# Mutating a minibinder against propanediol dehydratase

The target is propanediol dehydratase from Lactobacillales, possibly a single domain of it: MVSRPTIYITKMTPQTELSHLLYGMEEEEIPGELKENQQLDLIAAAYEQALKSPLEVGIAVNEKQAVLHFKSLPEKEPLFVVDNNEESMMTLGKNAARLVKGIPFKLDV

The starting design is a 73-residue minibinder: SLEQVREAARLVFEIGEEFKKKNGGDPEVRQEFRILQADVVMFLKKVKKGEATDKDFKDVLDQAKNILEKAKQ

Predicted complex (target, then binder):
Amino acid sequence: MVSRPTIYITKMTPQTELSHLLYGMEEEEIPGELKENQQLDLIAAAYEQALKSPLEVGIAVNEKQAVLHFKSLPEKEPLFVVDNNEESMMTLGKNAARLVKGIPFKLDV
Amino acid sequence: SLEQVREAARLVFEIGEEFKKKNGGDPEVRQEFRILQADVVMFLKKVKKGEATDKDFKDVLDQAKNILEKAKQ
């Protein structure tokens, strides 16, 4: 059985909280998977995961922020940068999945 | 301006509604749509920084209208 493709996620530190991010992705029915990354820069780590993921979406998270990146963007221009709090991480997970599915983002405009 | 972003977002919403009517639409058009959504987010960031130009808006708007036309086919 071929495993389901996933959004790749890097924790920059072992204590980084991911639960609300993962819940947001699960609500939108696209799985995420933790992947090791040697990049020290948050944006570079997210971009590398976007390049490696079959879904072309990558996320890197530390205790202060999360970065969501997309393979089609320039490396220095990540799609979303958010604070690592419950609400922002939930929305980020939903929007990561929505990017994969090709449906409108949840944006506050 | 934020009103320009809202106009682009309305077109994004309309494209999404067209895909629903067509059970997901053409995969190639959906890929164009994924790119459009990223470009709308980049435009929003420029608006928030006070760096957005009329050309930035026109580019996003033209892209959205083109994709909407394709989504209706």

All structures and binding changes here come from a model's predictions of each variant's interface, not from measurements.

Does V12A/F19D/R30K/Q37E damage binding relative to the starting design, our baseline? It does, and the predicted loss is large. On the binder's second helix, Gln37 hydrogen-bonds to the backbone of target Ile103 and Phe105. Glutamate keeps only the bond to Phe105, plausibly because it lacks the amide's donor group. Lys30 rests against target Lys101 without arginine's backbone bond, and on the first helix, the smaller Ala12 loses touch with target Pro104.

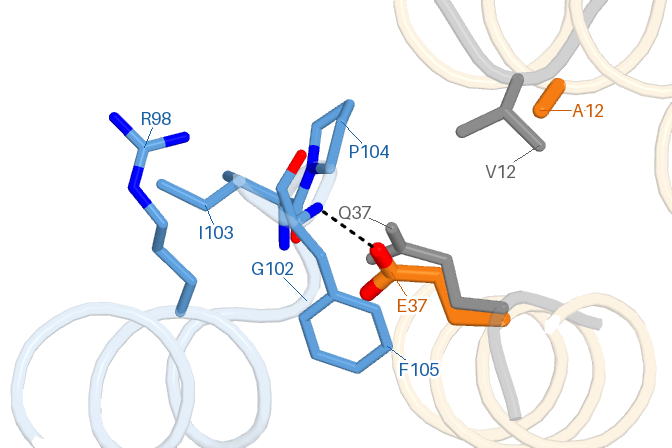
Q37E and V12A near target Ile103, Pro104 and Phe105, with old side chains in gray, new ones in orange and target residues in blue. In every panel, a dashed line is a polar contact in that particular model; only those that persist from model to model count as bonds in the text.

If F13Q/F19I/F33L/R34E were the only difference from the baseline, would binding stay the same? No, it is predicted to fall sharply, and the model cannot place the binder reliably. In the baseline, binder Arg34 forms a salt bridge with target Glu56 and hydrogen-bonds to the backbone of Leu55 and Leu99, while binder Phe33 covers target Gly102, Ile103 and Pro104. Putting a negative charge opposite Glu56 is a likely problem, though the four mutations cannot be separated.

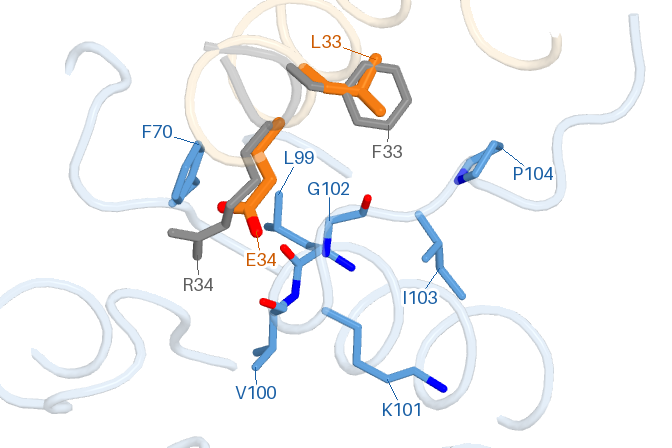
R34E and F33L, overlaid on the baseline pose, near target Phe70 and Leu99 through Pro104.

At a best estimate, does V5L/F13M/R30I/Q37A strengthen, weaken or preserve binding? It weakens it, by this prediction. Binder Met13 gains packing against target Pro104, but Leu5 loses the contact with target Val109. Neither Ile30 nor Ala37 has a polar side chain, so the hydrogen bonds from those positions to the target's backbone disappear.

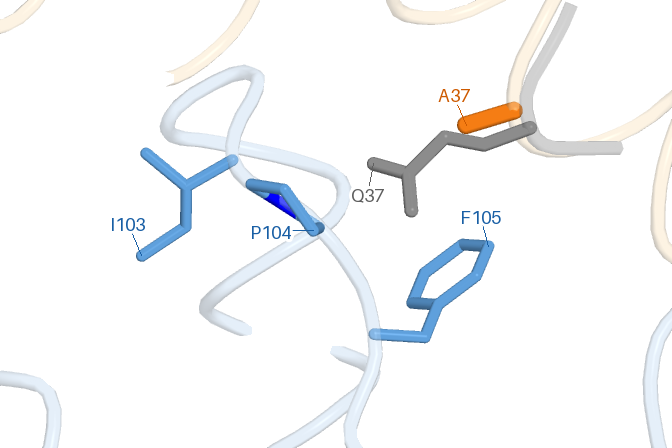
Q37A beside target Ile103, Pro104 and Phe105.

Does G16N/V41A harm binding? Yes, modelled binding suffers badly. Binder Val41, on the second helix, sits against a hydrophobic cluster of target Leu79, Phe80, Phe105 and Leu107, and alanine reaches only the phenylalanines. On the first helix, Asn16 now meets target Pro104, while binder Phe33 loses both that proline and Ile103. An underfilled cluster or crowding at the proline could each contribute.

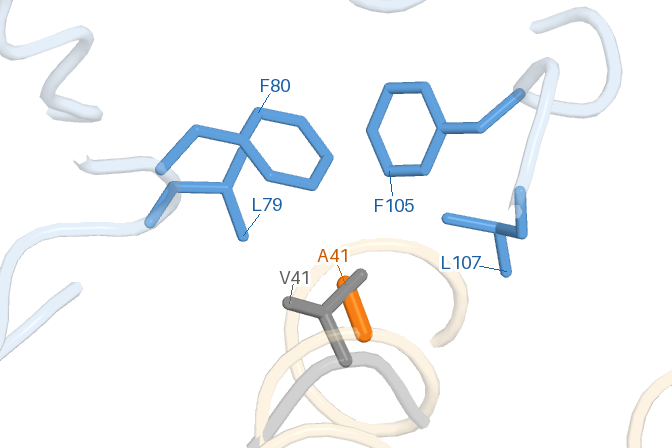
V41A among target Leu79, Phe80, Phe105 and Leu107.

Would binding be unchanged with only F33W/Q37Y? No, a steep drop is predicted, with no dependable arrangement of the complex. Binder Phe33 and Gln37 lie one helical turn apart, against the target loop running from Gly102 to Phe105. Enlarging both may leave that loop too little room.

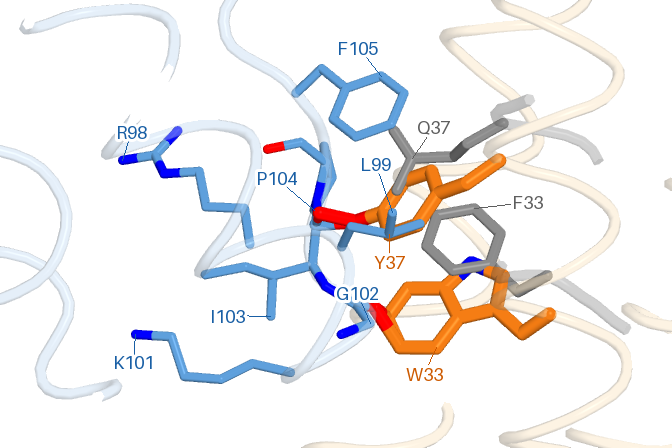
Q37Y and F33W near target Arg98, Leu99 and Lys101 through Phe105.

What is the likely effect of R6H/R34M/I35W/K45E on binding? The model expects it to be much weaker and finds no convincing way to dock the binder. Methionine cannot reproduce binder Arg34's salt bridge, and glutamate cannot donate the hydrogen bonds that binder Lys45 makes to the backbone of target Pro78 and Leu79. Tryptophan also adds bulk where Ile35 only brushes target Phe70 and Ser72. Any of these could matter.

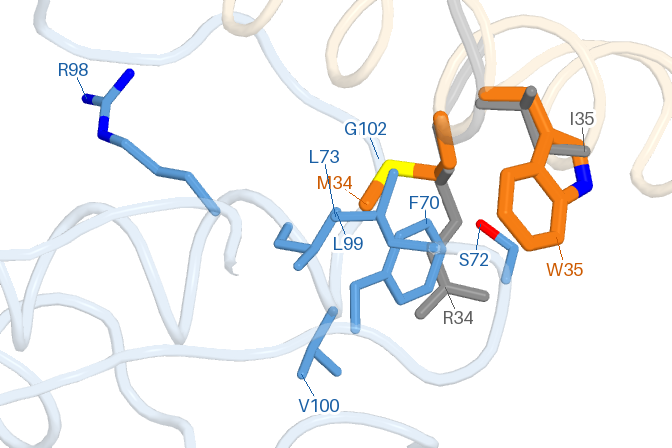
R34M and I35W, overlaid on the baseline pose, near target Phe70, Ser72, Leu73 and Leu99.

Is G16P/K20L/Q31R/E69D damaging? It is, severely so in the prediction. The new contacts look attractive: binder Arg31 forms a salt bridge with target Glu56, and binder Leu20 lies against target Ile103. However, binder Arg6 and Leu44 lose target Val109, and Val41 loses target Leu107. Proline may distort the first helix, since it cannot donate a helical backbone hydrogen bond. Asp69, on the binder's third helix, stays out of the interface.

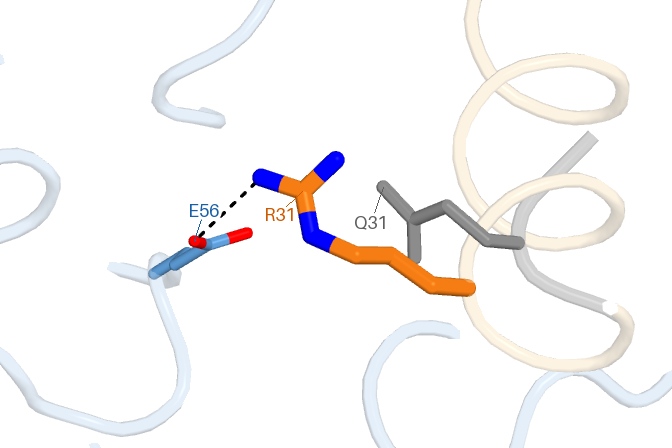
Q31R beside target Glu56.

If the baseline carried just R6E/V12I/Q37L/L44V, would binding hold steady? No, it is expected to decrease. Binder Leu37 spreads over target Gly102 through Phe105 but gives up glutamine's hydrogen bonds, and Ile12 keeps the contact with target Pro104. Meanwhile, binder positions 5, 6 and 44 all let go of Val109, so a looser hold on the target's C-terminal tail may be part of the cost.

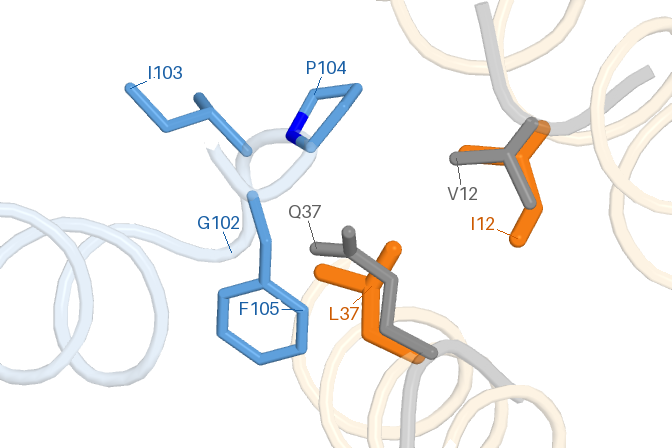
Q37L and V12I beside target Gly102 through Phe105.

Should we expect R6E/R30N to strengthen, weaken or preserve binding? By the model's estimate, it weakens it greatly. The shorter Asn30 bonds to the backbone of target Gly102 instead of Lys101, and binder Glu6 only grazes target Val109. Binder Val41 and Leu44 also lose their contacts with the tail. Both mutations remove a positive charge, and their effects cannot be told apart.

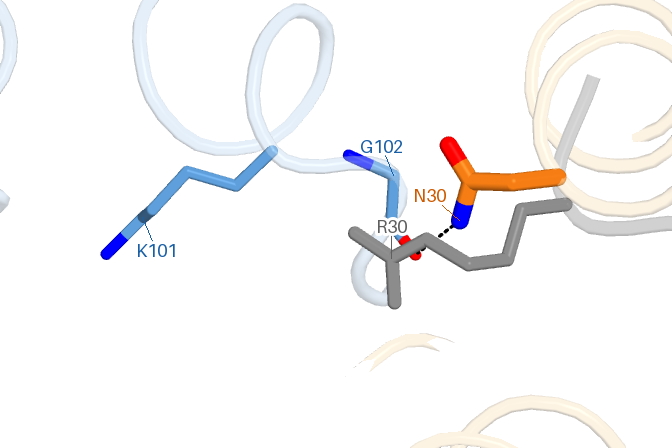
R30N beside target Lys101 and Gly102.

Does A8L/A9L/Q37N/L44R hurt binding? It doesn't; predicted binding is about the same, and the starting design remains the baseline. Binder Asn37 keeps packing against target Phe105 but loses the backbone bonds, which suggests they are dispensable in some settings. At the target's tail, binder Arg44 bonds to the backbone of Asp108 and binder Leu9 lightly touches Leu107 and Val109, perhaps offsetting the contacts lost by Val5 and Arg6. Binder Leu8 makes no lasting contact.

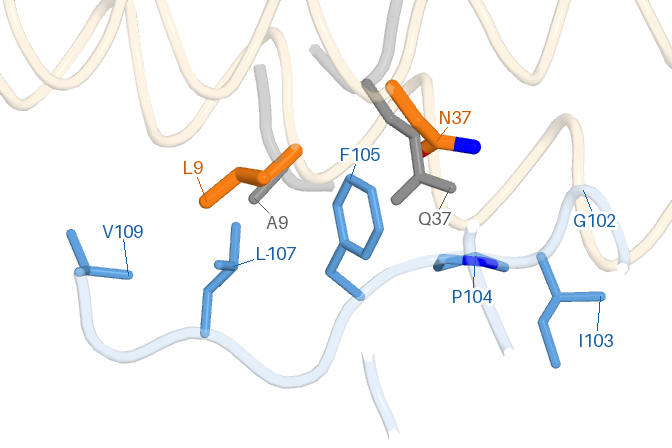
Q37N and A9L near target Phe105, Leu107 and Val109.

With F33W/A38F as the only change, would binding remain the same? No, it drops heavily in the model, which no longer settles on a binding position. Binder Ala38 sits just within reach of target Phe70, Leu73, Leu79 and Phe105, in a space that may be too tight for a phenyl ring. F33W, which also appeared in an earlier variant that could not be placed, could equally be responsible.

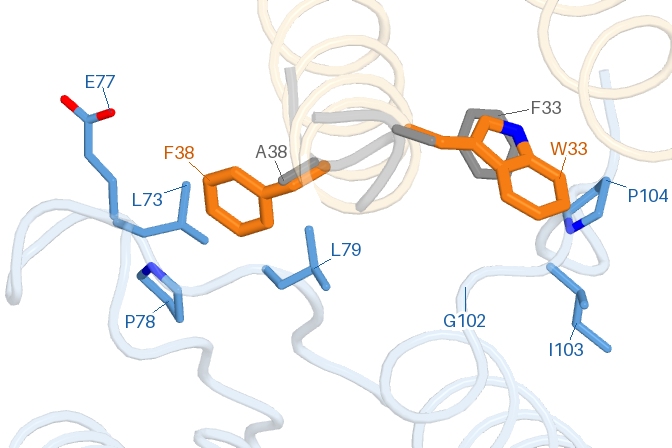
A38F and F33W, overlaid on the baseline pose, near target Leu73, Leu79 and Gly102 through Pro104.

Which way, if any, does F19E/F33V/R34Y/Q37M move binding? Far downward, according to the prediction, and the complex is too uncertain to read new contacts from. On the binder's second helix, valine offers less surface than Phe33, tyrosine lacks Arg34's charge, and methionine lacks Gln37's amide. The variant probably strips away packing and polar contacts together.

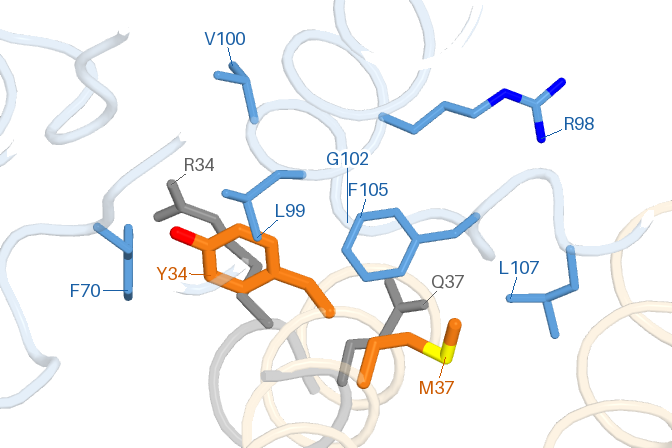
R34Y and Q37M near target Phe70, Leu99, Gly102 and Phe105.

Does R30Y/F33A/Q37L/L44I impair binding? It does; computed binding is far poorer, with no trustworthy placement of the binder. Alanine removes the ring that binder Phe33 lays across the target loop, while the mutations at 30 and 37 replace side chains that hydrogen-bond to the same loop. Leu37 has already appeared in a variant that still docked, so it is unlikely to be the whole explanation.

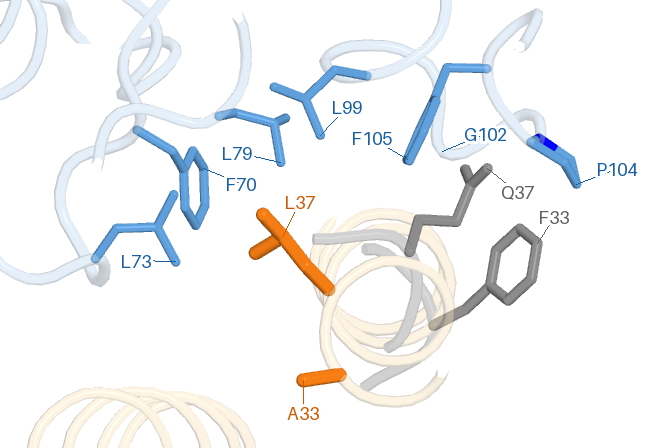
Q37L and F33A near target Gly102, Pro104 and Phe105.

If A9L/Q37S were the only difference, would binding stay level? No, it is predicted to increase, and this variant becomes the baseline. Where Ala9 makes no steady contact, Leu9 reaches from the binder's first helix to target Leu107 and Val109, a good chemical match for that hydrophobic tail. Ser37 keeps contact with target Phe105 without glutamine's backbone bonds. Binder Gln31 also gains a hydrogen bond to target Glu56, and Ile35 gains packing against target Phe70, but both show up in losing variants too. The new tail packing is an appealing explanation, though neither mutation is tested alone.

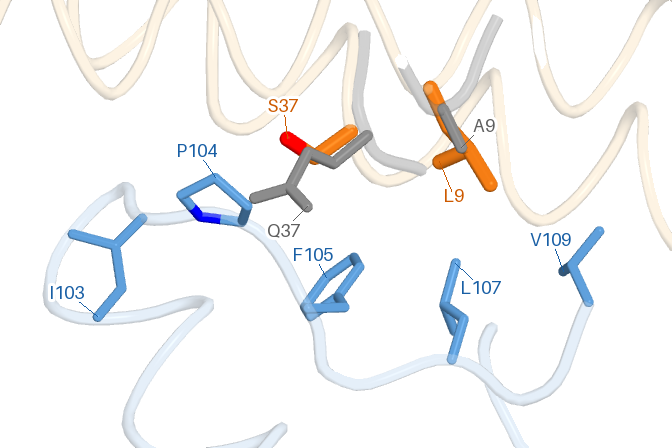
Q37S and A9L near target Pro104, Phe105, Leu107 and Val109.

On this baseline, does F13D/F19L/M42L/I67V strengthen, weaken or preserve binding? It strengthens it, by the model's estimate, and all four mutations join the baseline. Binder Leu42 keeps methionine's contacts with target Leu73 and Glu77 but not Leu79. Nearby, binder Ile35 and Ala38 now press against target Ser72 and Leu73, respectively, which may mean the second helix sits more snugly there. The binder's Asp13, Leu19 and Val67 make little or no contact, and Arg30 loses its bond to target Lys101, so the contacts only partly explain the gain.

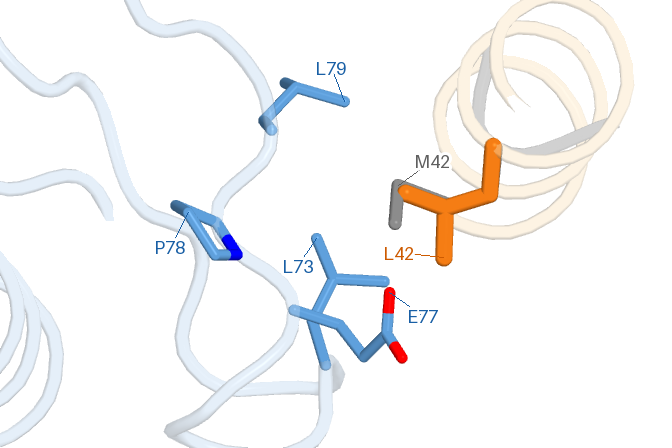
M42L beside target Leu73, Glu77, Pro78 and Leu79.

Does adding F33W/R34Y/S37T/V41A damage binding? Yes, predicted binding falls a long way, and the binder's position becomes uncertain. Tyrosine cannot replace binder Arg34's salt bridge with target Glu56, alanine offers the hydrophobic cluster less than Val41, and tryptophan may crowd the target loop. All three have appeared in other large losses, so little can be concluded about Thr37.

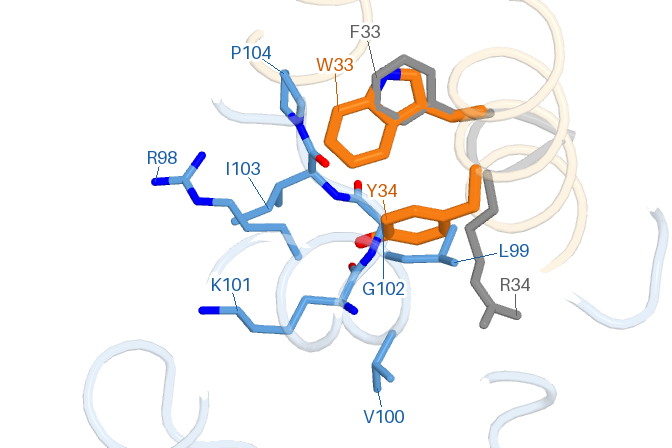
R34Y and F33W, overlaid on the baseline pose, near target Arg98 through Pro104.

The best design overall carries A9L/F13D/F19L/Q37S/M42L/I67V. Its interface is modelled with confidence, and it is predicted to bind far better than the starting design. Its sequence is: SLEQVREALRLVDEIGEELKKKNGGDPEVRQEFRILSADVVLFLKKVKKGEATDKDFKDVLDQAKNVLEKAKQ

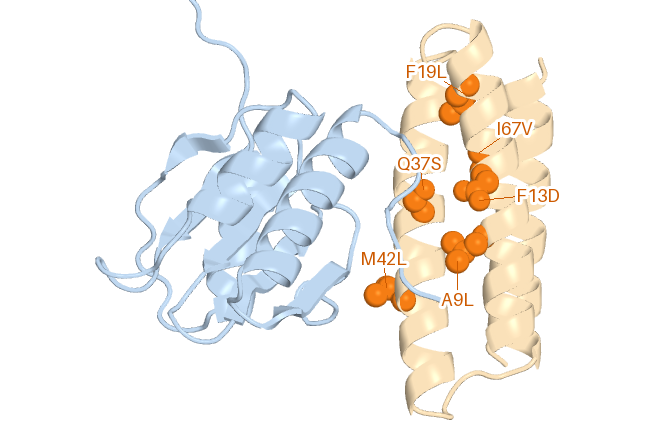
The whole final complex, with the target in pale blue, the binder in pale orange and the side chains that differ from the start as orange spheres.

Against this target, the predictions favor a binder whose second helix carries most of the interface. Position 34 appears to want arginine, which pairs with target Glu56 and bonds to the backbone of Leu55 and Leu99. Position 33 appears to want phenylalanine, lying across target Gly102 through Pro104. Every variant that changes either one loses a reliable placement, although always in the company of other mutations. Further along the helix, Val41 meets the target's hydrophobic cluster, Leu42 rests on target Leu73 and Glu77, and Lys45 supplies hydrogen bonds to the backbone of target Pro78 and Leu79. The best design has small residues at 37 and 38, serine and alanine.

The predictions also favor hydrophobic cover for the target's tail, provided by binder Val5, Leu9, Val41 and Leu44. The contact between binder position 41 and target Leu107 is missing from every losing variant that can still be placed. The changes to avoid, judging from these combined mutations, are replacing the binder's Phe33 or Arg34, shrinking Val41, putting aromatic rings at 37 or 38, and inserting proline into the first helix. Binder Arg30 is safest kept, since every variant replacing it fares worse, even though the best design does without its hydrogen bond.